Editing a nanobody against a Brachyspira aalborgi protein

The starting design is a 124-residue nanobody modelled against a creatinase N-terminal domain-containing protein from Brachyspira aalborgi. Its CDR3 runs alongside a target strand, while CDR1 and CDR2 rest mainly against a neighbouring helix and the end of the chain.

Target sequence: MLKITESKENKKFDYDNRIKRLRNLTKETILITKNENIFYLTGFKGTAGWLLIHNSKKYLLVDSRYFEQATKITHKTSVVLASNNYEGALFCIFILIEYF

Starting nanobody: QVQLVESGGGLVQAGGSLRLSCAASRRDAIILSMAWFRQAPGKEREFVAKIRWYNGRTTYGDSVKGRFTISRDKGKNTVYLQMDSLKPEDTAVYYCAAKAFAPYYDGYLESTYWGQGTQVTVSS

Structure prediction before any mutation:
Amino acid sequence: MLKITESKENKKFDYDNRIKRLRNLTKETILITKNENIFYLTGFKGTAGWLLIHNSKKYLLVDSRYFEQATKITHKTSVVLASNNYEGALFCIFILIEYF
Amino acid sequence: QVQLVESGGGLVQAGGSLRLSCAASRRDAIILSMAWFRQAPGKEREFVAKIRWYNGRTTYGDSVKGRFTISRDKGKNTVYLQMDSLKPEDTAVYYCAAKAFAPYYDGYLESTYWGQGTQVTVSS
């Protein structure tokens, strides 16, 4: 079972506008794995993570080292504990949102 | 990009069987699901069967339930369609499709990929 925690507002940067600009480039579902881009879009600074952008929702998949930190520092992000199985966690997210 | 290559089509008598295969390129891609569709001349493309890649759960179109079986081999990035009790109404071009994340700039973009199709003809 997935552990998911919704982070609250973090206004250090205008993250909502950054997401808006990204969605102007593409409306498709995107998986972002480059740390710099994850930081830009969410505020998460860790060295490992996957960021799923589906419609207007952000799902940040992290392992246990980063889960608590990510829930505190990110802006309005669904933080998902993926442990050591990122593909499995990604699949579970798609089941939860009834993508299939 | 994800490339899909179908094989196994052909001519078969009513009541017979065929097995279709579709191999997917797995370089730099994360497959979410694979499916078979078919299109007969003058008709719209029809859903046949789908398999969720990670857990293997299947879904079938009403017209093929009980006669067709979709399966996958994750190690070969290949999906199969076993077609039994074939009817002339099953005559169509069969298309393999995959929903997958493929490389797009510094990340991955989810999209649907299609094969070229393979002809299945069922004679009376």

Numbering is sequential along each chain and follows no antibody scheme. Binder Y108 and E110 form backbone hydrogen bonds with target L31 and T29, and binder F101 sits between the strands and the helix. Binder R52, Y54 and N55 gather around target F91, while binder D106 makes a salt bridge with target K34.

Nothing here was measured: both the structures and the outcomes are computed predictions. Every edit is to the nanobody, and each variant is made from and compared with the working design, the best so far.

1. Binder Y54 in CDR2 hydrogen-bonds to target N85 and touches E87, G88 and F91. What does Y54Q do? Result: The variant is predicted to bind more tightly and becomes the working design. Glutamine keeps only the contact with target F91, while binder K50 gains a hydrogen bond to the backbone of target F100. The slimmer side chain may let the loop settle more favourably.

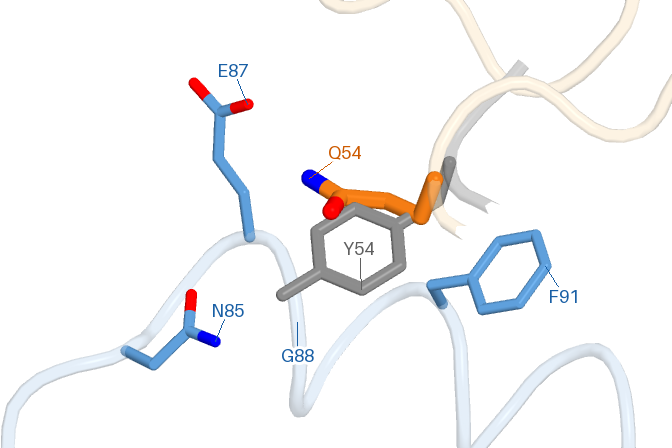
Y54Q, with the old side chain gray, the new one orange, and target N85, E87, G88 and F91 blue. Here and below, any dashes link polar atoms that lie close in one sampled model; the description keeps to bonds found in a majority of the models.

2. Binder R52 in CDR2 lies against target F91 and F100, and binder G107 in CDR3 grazes target L31. How does R52F+G107F fare? Result: It is predicted to bind more tightly, and both edits carry forward. Binder F52 keeps the same aromatic partners, and F107 reaches target I30 and I32. Added nonpolar packing probably outweighs the loss of binder K50's hydrogen bond, though neither edit can be credited alone.

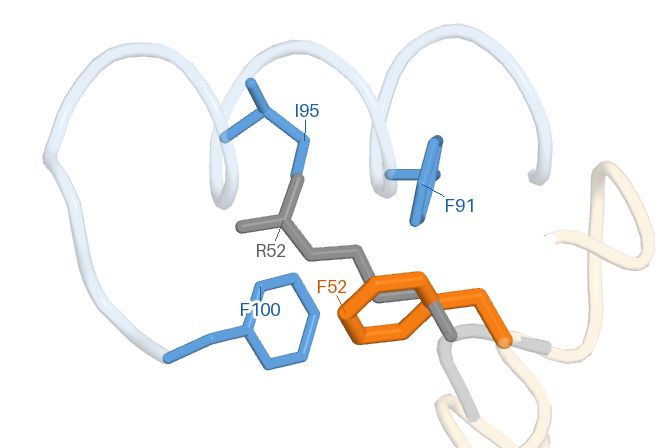
R52F beside target F91, I95 and F100.

3. In CDR3, F101 nestles among target T29, I30, L31, L52, L90 and F94, while binder L109 only brushes the stretch around target E28. What follows from F101Y+L109I? Result: Much weaker binding is predicted, and the nanobody cannot be placed reliably. Burying a hydroxyl in a greasy pocket is a plausible cause, but the isoleucine may contribute.

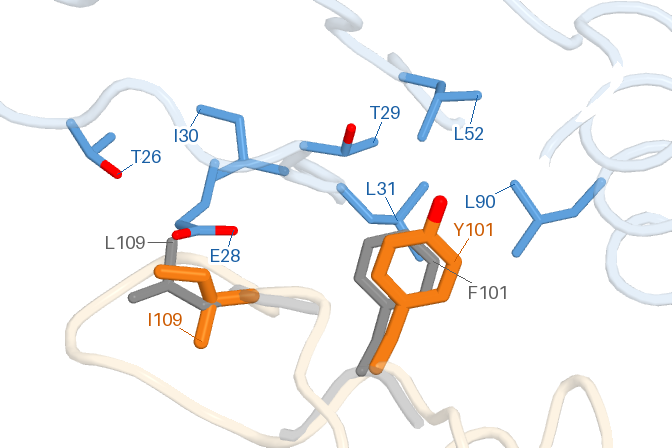
F101Y+L109I with target E28, T29, I30, L31, L52 and L90.

4. Binder L32 in CDR1 touches target F94. What happens with L32Y? Result: This variant is predicted to bind far more weakly. Tyrosine keeps target F94 and adds Y99, but binder F101 loses target I30. The larger ring may disturb how F101 sits, although these small contact changes hardly explain so large a drop.

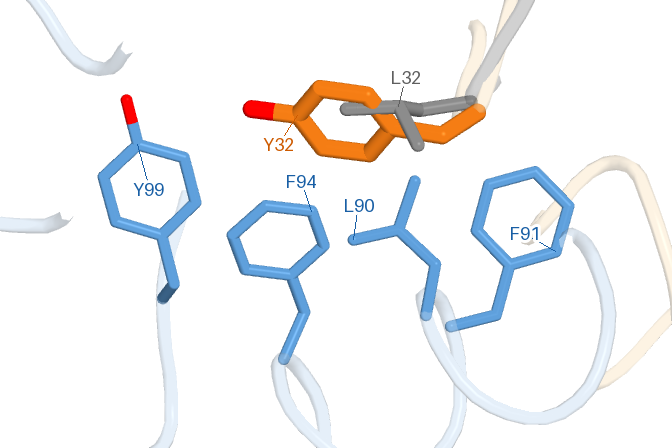
L32Y near target L90, F91, F94 and Y99.

5. With binder L32 against target F94, and CDR3's D106 paired with target K34, what does L32H+D106Y do? Result: The prediction is much weaker binding. Histidine touches target F94 and Y99, tyrosine trades the salt bridge for contact with target N37, and binder F101 loses target L90. The missing charge pair, a polar ring on a hydrophobic surface, or both could be responsible.

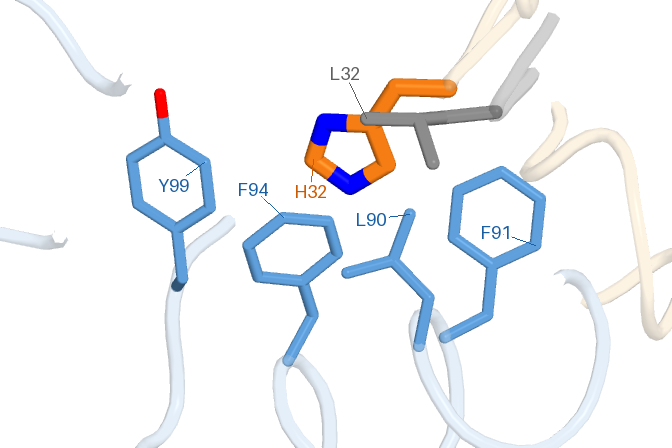
L32H near target L90, F91, F94 and Y99.

6. Binder Y108 in CDR3 pairs with the backbone of target L31 and rests on L31 and T33, while binder L32 meets target F94. What about L32Y+Y108V? Result: The pair is predicted to bind far more weakly, with no dependable placement. L32Y is already very costly alone, so valine's share cannot be read from this variant.

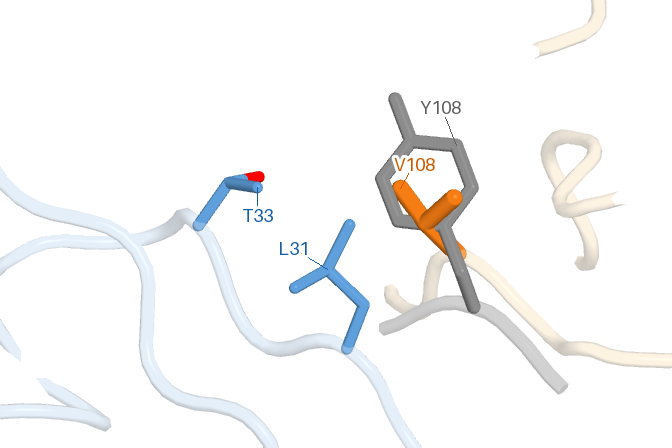
Y108V beside target L31 and T33.

7. Binder F101 fills the pocket that includes target L31, L52, L90 and F94. How does F101K fare? Result: It is predicted to bind far more weakly, and the modelled complex becomes uncertain. Lysine would probably have to shed water there without an opposite charge to compensate.

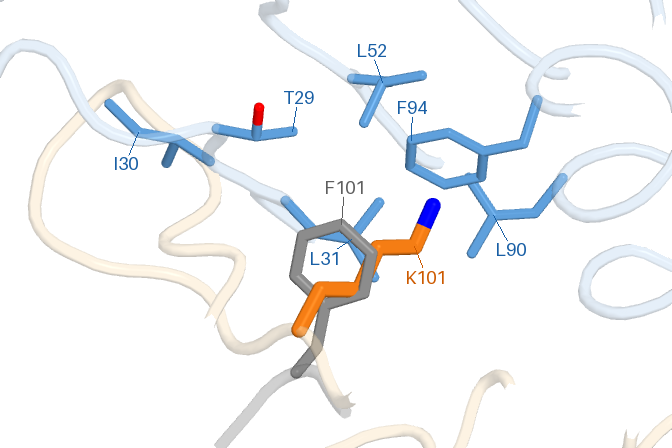
F101K laid onto the earlier design's pose, among target T29, I30, L31, L52, L90 and F94.

8. What does Y108T do, replacing the ring that lies over target L31 and T33? Result: Binding is predicted to be much weaker, and no trustworthy arrangement emerges. Threonine generally suits strands, but its short, branched side chain may cover this surface poorly.

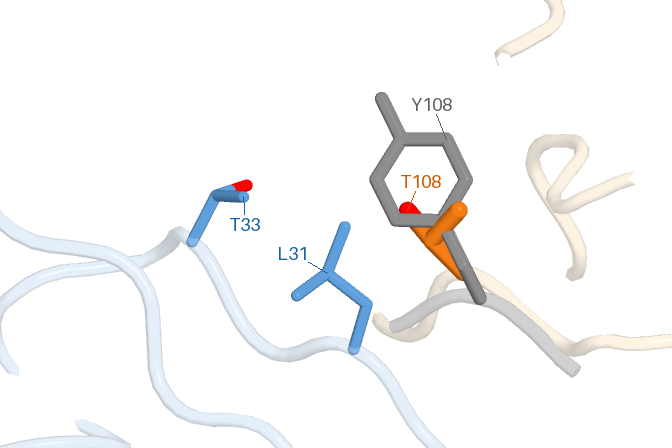
Y108T beside target L31 and T33.

9. Binder F107 contacts target I30 and I32, and binder Y108 bonds to the backbone of target L31. What is the effect of F107H+Y108P? Result: The variant is predicted to bind far more weakly, its position unresolved. Proline lacks the backbone NH used in strand pairing, and histidine is more polar than phenylalanine, so either could hurt.

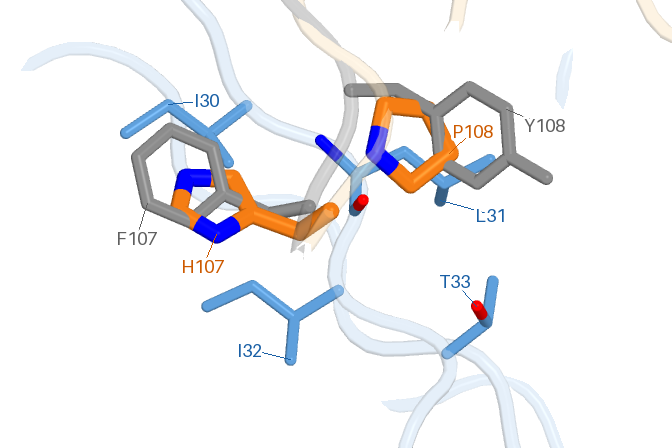
F107H+Y108P along target I30, L31, I32 and T33.

10. How does Y108H compare with the tyrosine resting on target L31 and T33? Result: Predicted binding is about the same, and the working design keeps tyrosine. Histidine retains the backbone bond and packing with target L31 but loses T33. This suggests that a flat ring over L31 matters more than reaching T33.

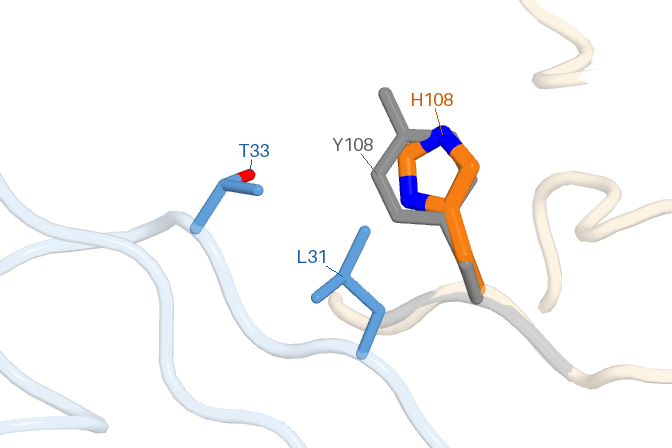
Y108H beside target L31 and T33.

11. Binder E110 in CDR3 touches target T29 and Y99, pairing with the backbone of the first and hydrogen-bonding to the second. What does E110L do? Result: The nanobody is predicted to bind more tightly, and E110L joins the working design. Leucine gives up the hydrogen bond to target Y99, keeps the other contacts and adds target F94. A nonpolar side chain probably suits this aromatic patch better, and it removes a negative charge that lies near target E28 in the starting design.

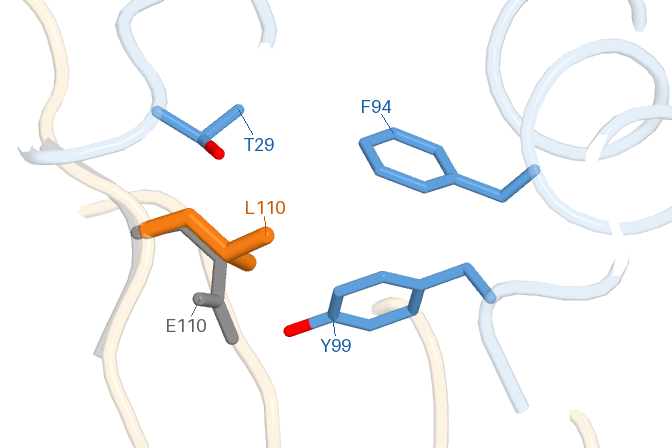
E110L among target T29, F94 and Y99.

12. In this working design, binder Y108 still covers target L31 and T33. What does Y108V do alone? Result: It is predicted to bind more weakly. Valine keeps the backbone bond and packing with target L31 but loses T33. Binder D106 and F107 also lose packing against target K34 and I32 respectively, so the ring may help position its neighbours.

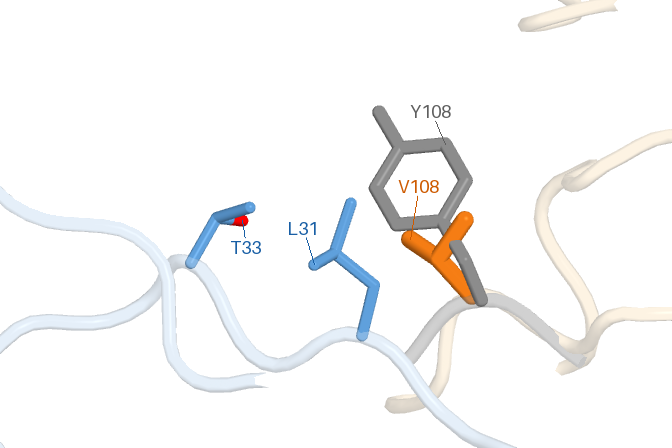
Y108V with target L31 and T33.

13. Binder L32 now touches target F94 and F100, while binder Q54 hydrogen-bonds to target E87 and contacts E87, G88 and F91. How does L32K+Q54P fare? Result: Weaker binding is predicted. Lysine adds packing and a hydrogen bond to the backbone at target Y99, but proline retains only target F91. Binder F101 loses target L90, and binder L110 loses target F94. These losses probably outweigh the new bond, though the two edits cannot be separated.

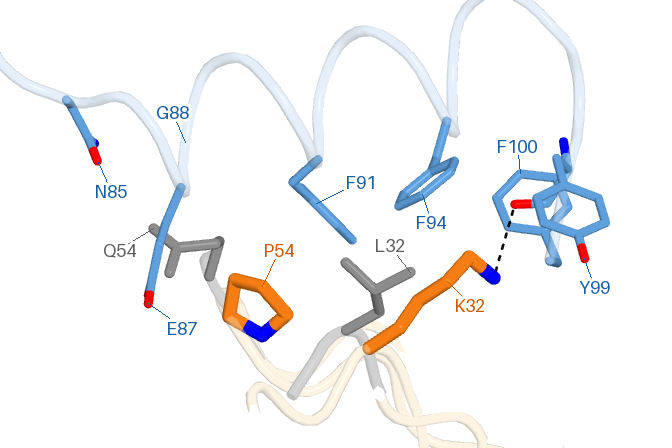
L32K+Q54P with target E87, G88, F91, F94, Y99 and F100.

14. What happens when Y108G removes the side chain lying on target L31 and T33? Result: The variant is predicted to bind more weakly. The backbone bond to target L31 survives, but the packing at this position disappears. Strand pairing apparently supplies only part of what tyrosine contributes.

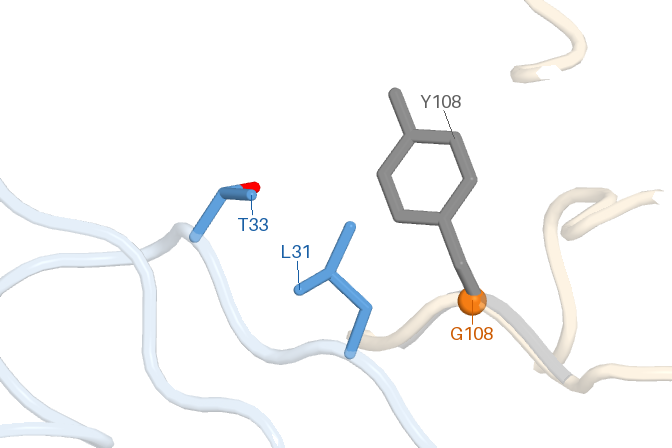
Y108G beside target L31 and T33.

15. Binder S33 in CDR1 scarcely reaches target F100. What does S33L change? Result: Predicted binding is essentially unchanged, so serine stays. Leucine does settle against target F100, but that ring already has binder L32 and F52 as partners, and another may add little.

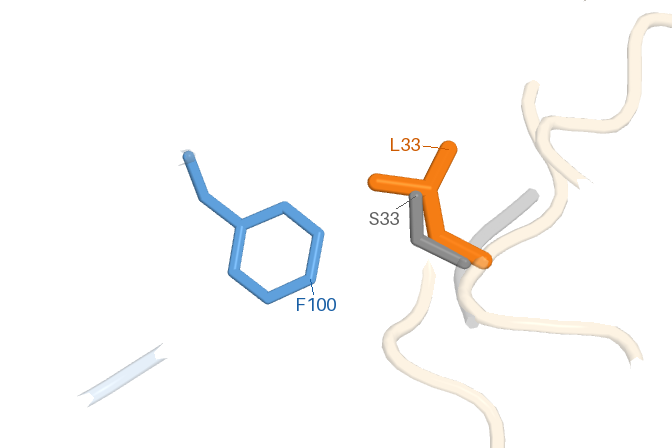
S33L next to target F100.

16. Binder F52 leans on target F91 and F100. What follows from F52V? Result: The variant is predicted to bind about as tightly, and the working design keeps phenylalanine. Valine touches only target F100, and binder Q54 and N55 lose packing on the helix. New contacts may compensate: binder L32 reaches target F91, while binder S33 and K50 engage target F100.

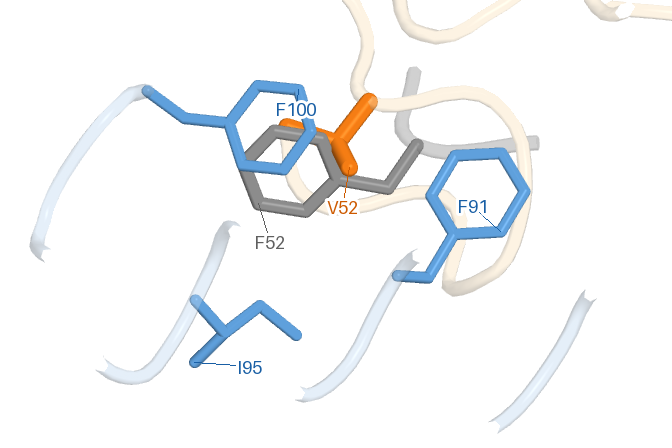
F52V beside target F91, I95 and F100.

17. Binder Q54 hydrogen-bonds to target E87, and binder F101 occupies the hydrophobic pocket. What is the effect of Q54K+F101S? Result: It is predicted to bind far more weakly. Lysine forms a salt bridge with target E87, but serine makes no lasting contact, and binder I30 loses target W50 and E87. The emptied pocket is the likelier cause, given F101K, although this pair does not isolate it.

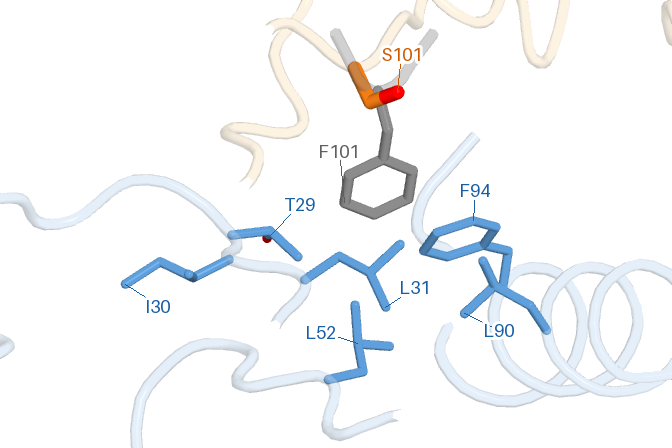
F101S among target T29, I30, L31, L52, L90 and F94.

The best design overall is R52F+Y54Q+G107F+E110L. It is predicted to bind far more tightly than the starting nanobody, and its interface is modelled with confidence.

Final nanobody: QVQLVESGGGLVQAGGSLRLSCAASRRDAIILSMAWFRQAPGKEREFVAKIFWQNGRTTYGDSVKGRFTISRDKGKNTVYLQMDSLKPEDTAVYYCAAKAFAPYYDFYLLSTYWGQGTQVTVSS

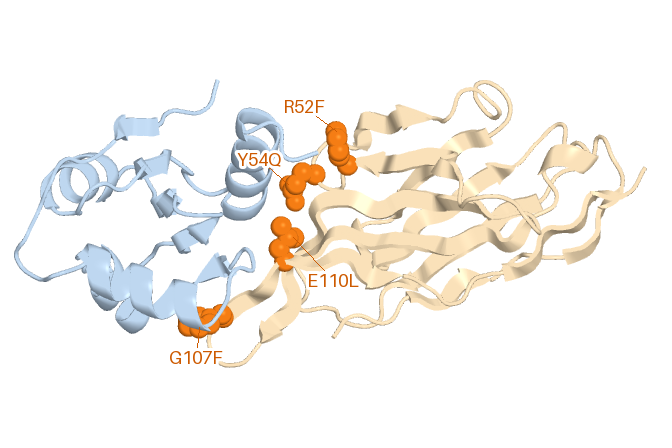
The whole final complex, with the target pale blue, the binder pale orange and the side chains that differ from the start as orange spheres.

For this target, the predictions favor a CDR3 that pairs its backbone with target T29 and L31 and covers the nearby hydrophobic surface. They favor phenylalanine in the pocket at binder position 101, a flat ring such as tyrosine or histidine at 108, and leucine over glutamate at 110. Binder F107 and the D106 salt bridge belong to the best design, though neither is tested alone.

On the helix side, the predictions favor leucine at binder position 32 and glutamine over tyrosine at 54. Position 52 accepts phenylalanine or valine, and 33 accepts serine or leucine. The changes to avoid are lysine, and probably other polar residues, at 101, small or ringless side chains at 108, and tyrosine at 32. An added contact alone does not ensure tighter predicted binding, especially when binder F101 loses packing at the same time.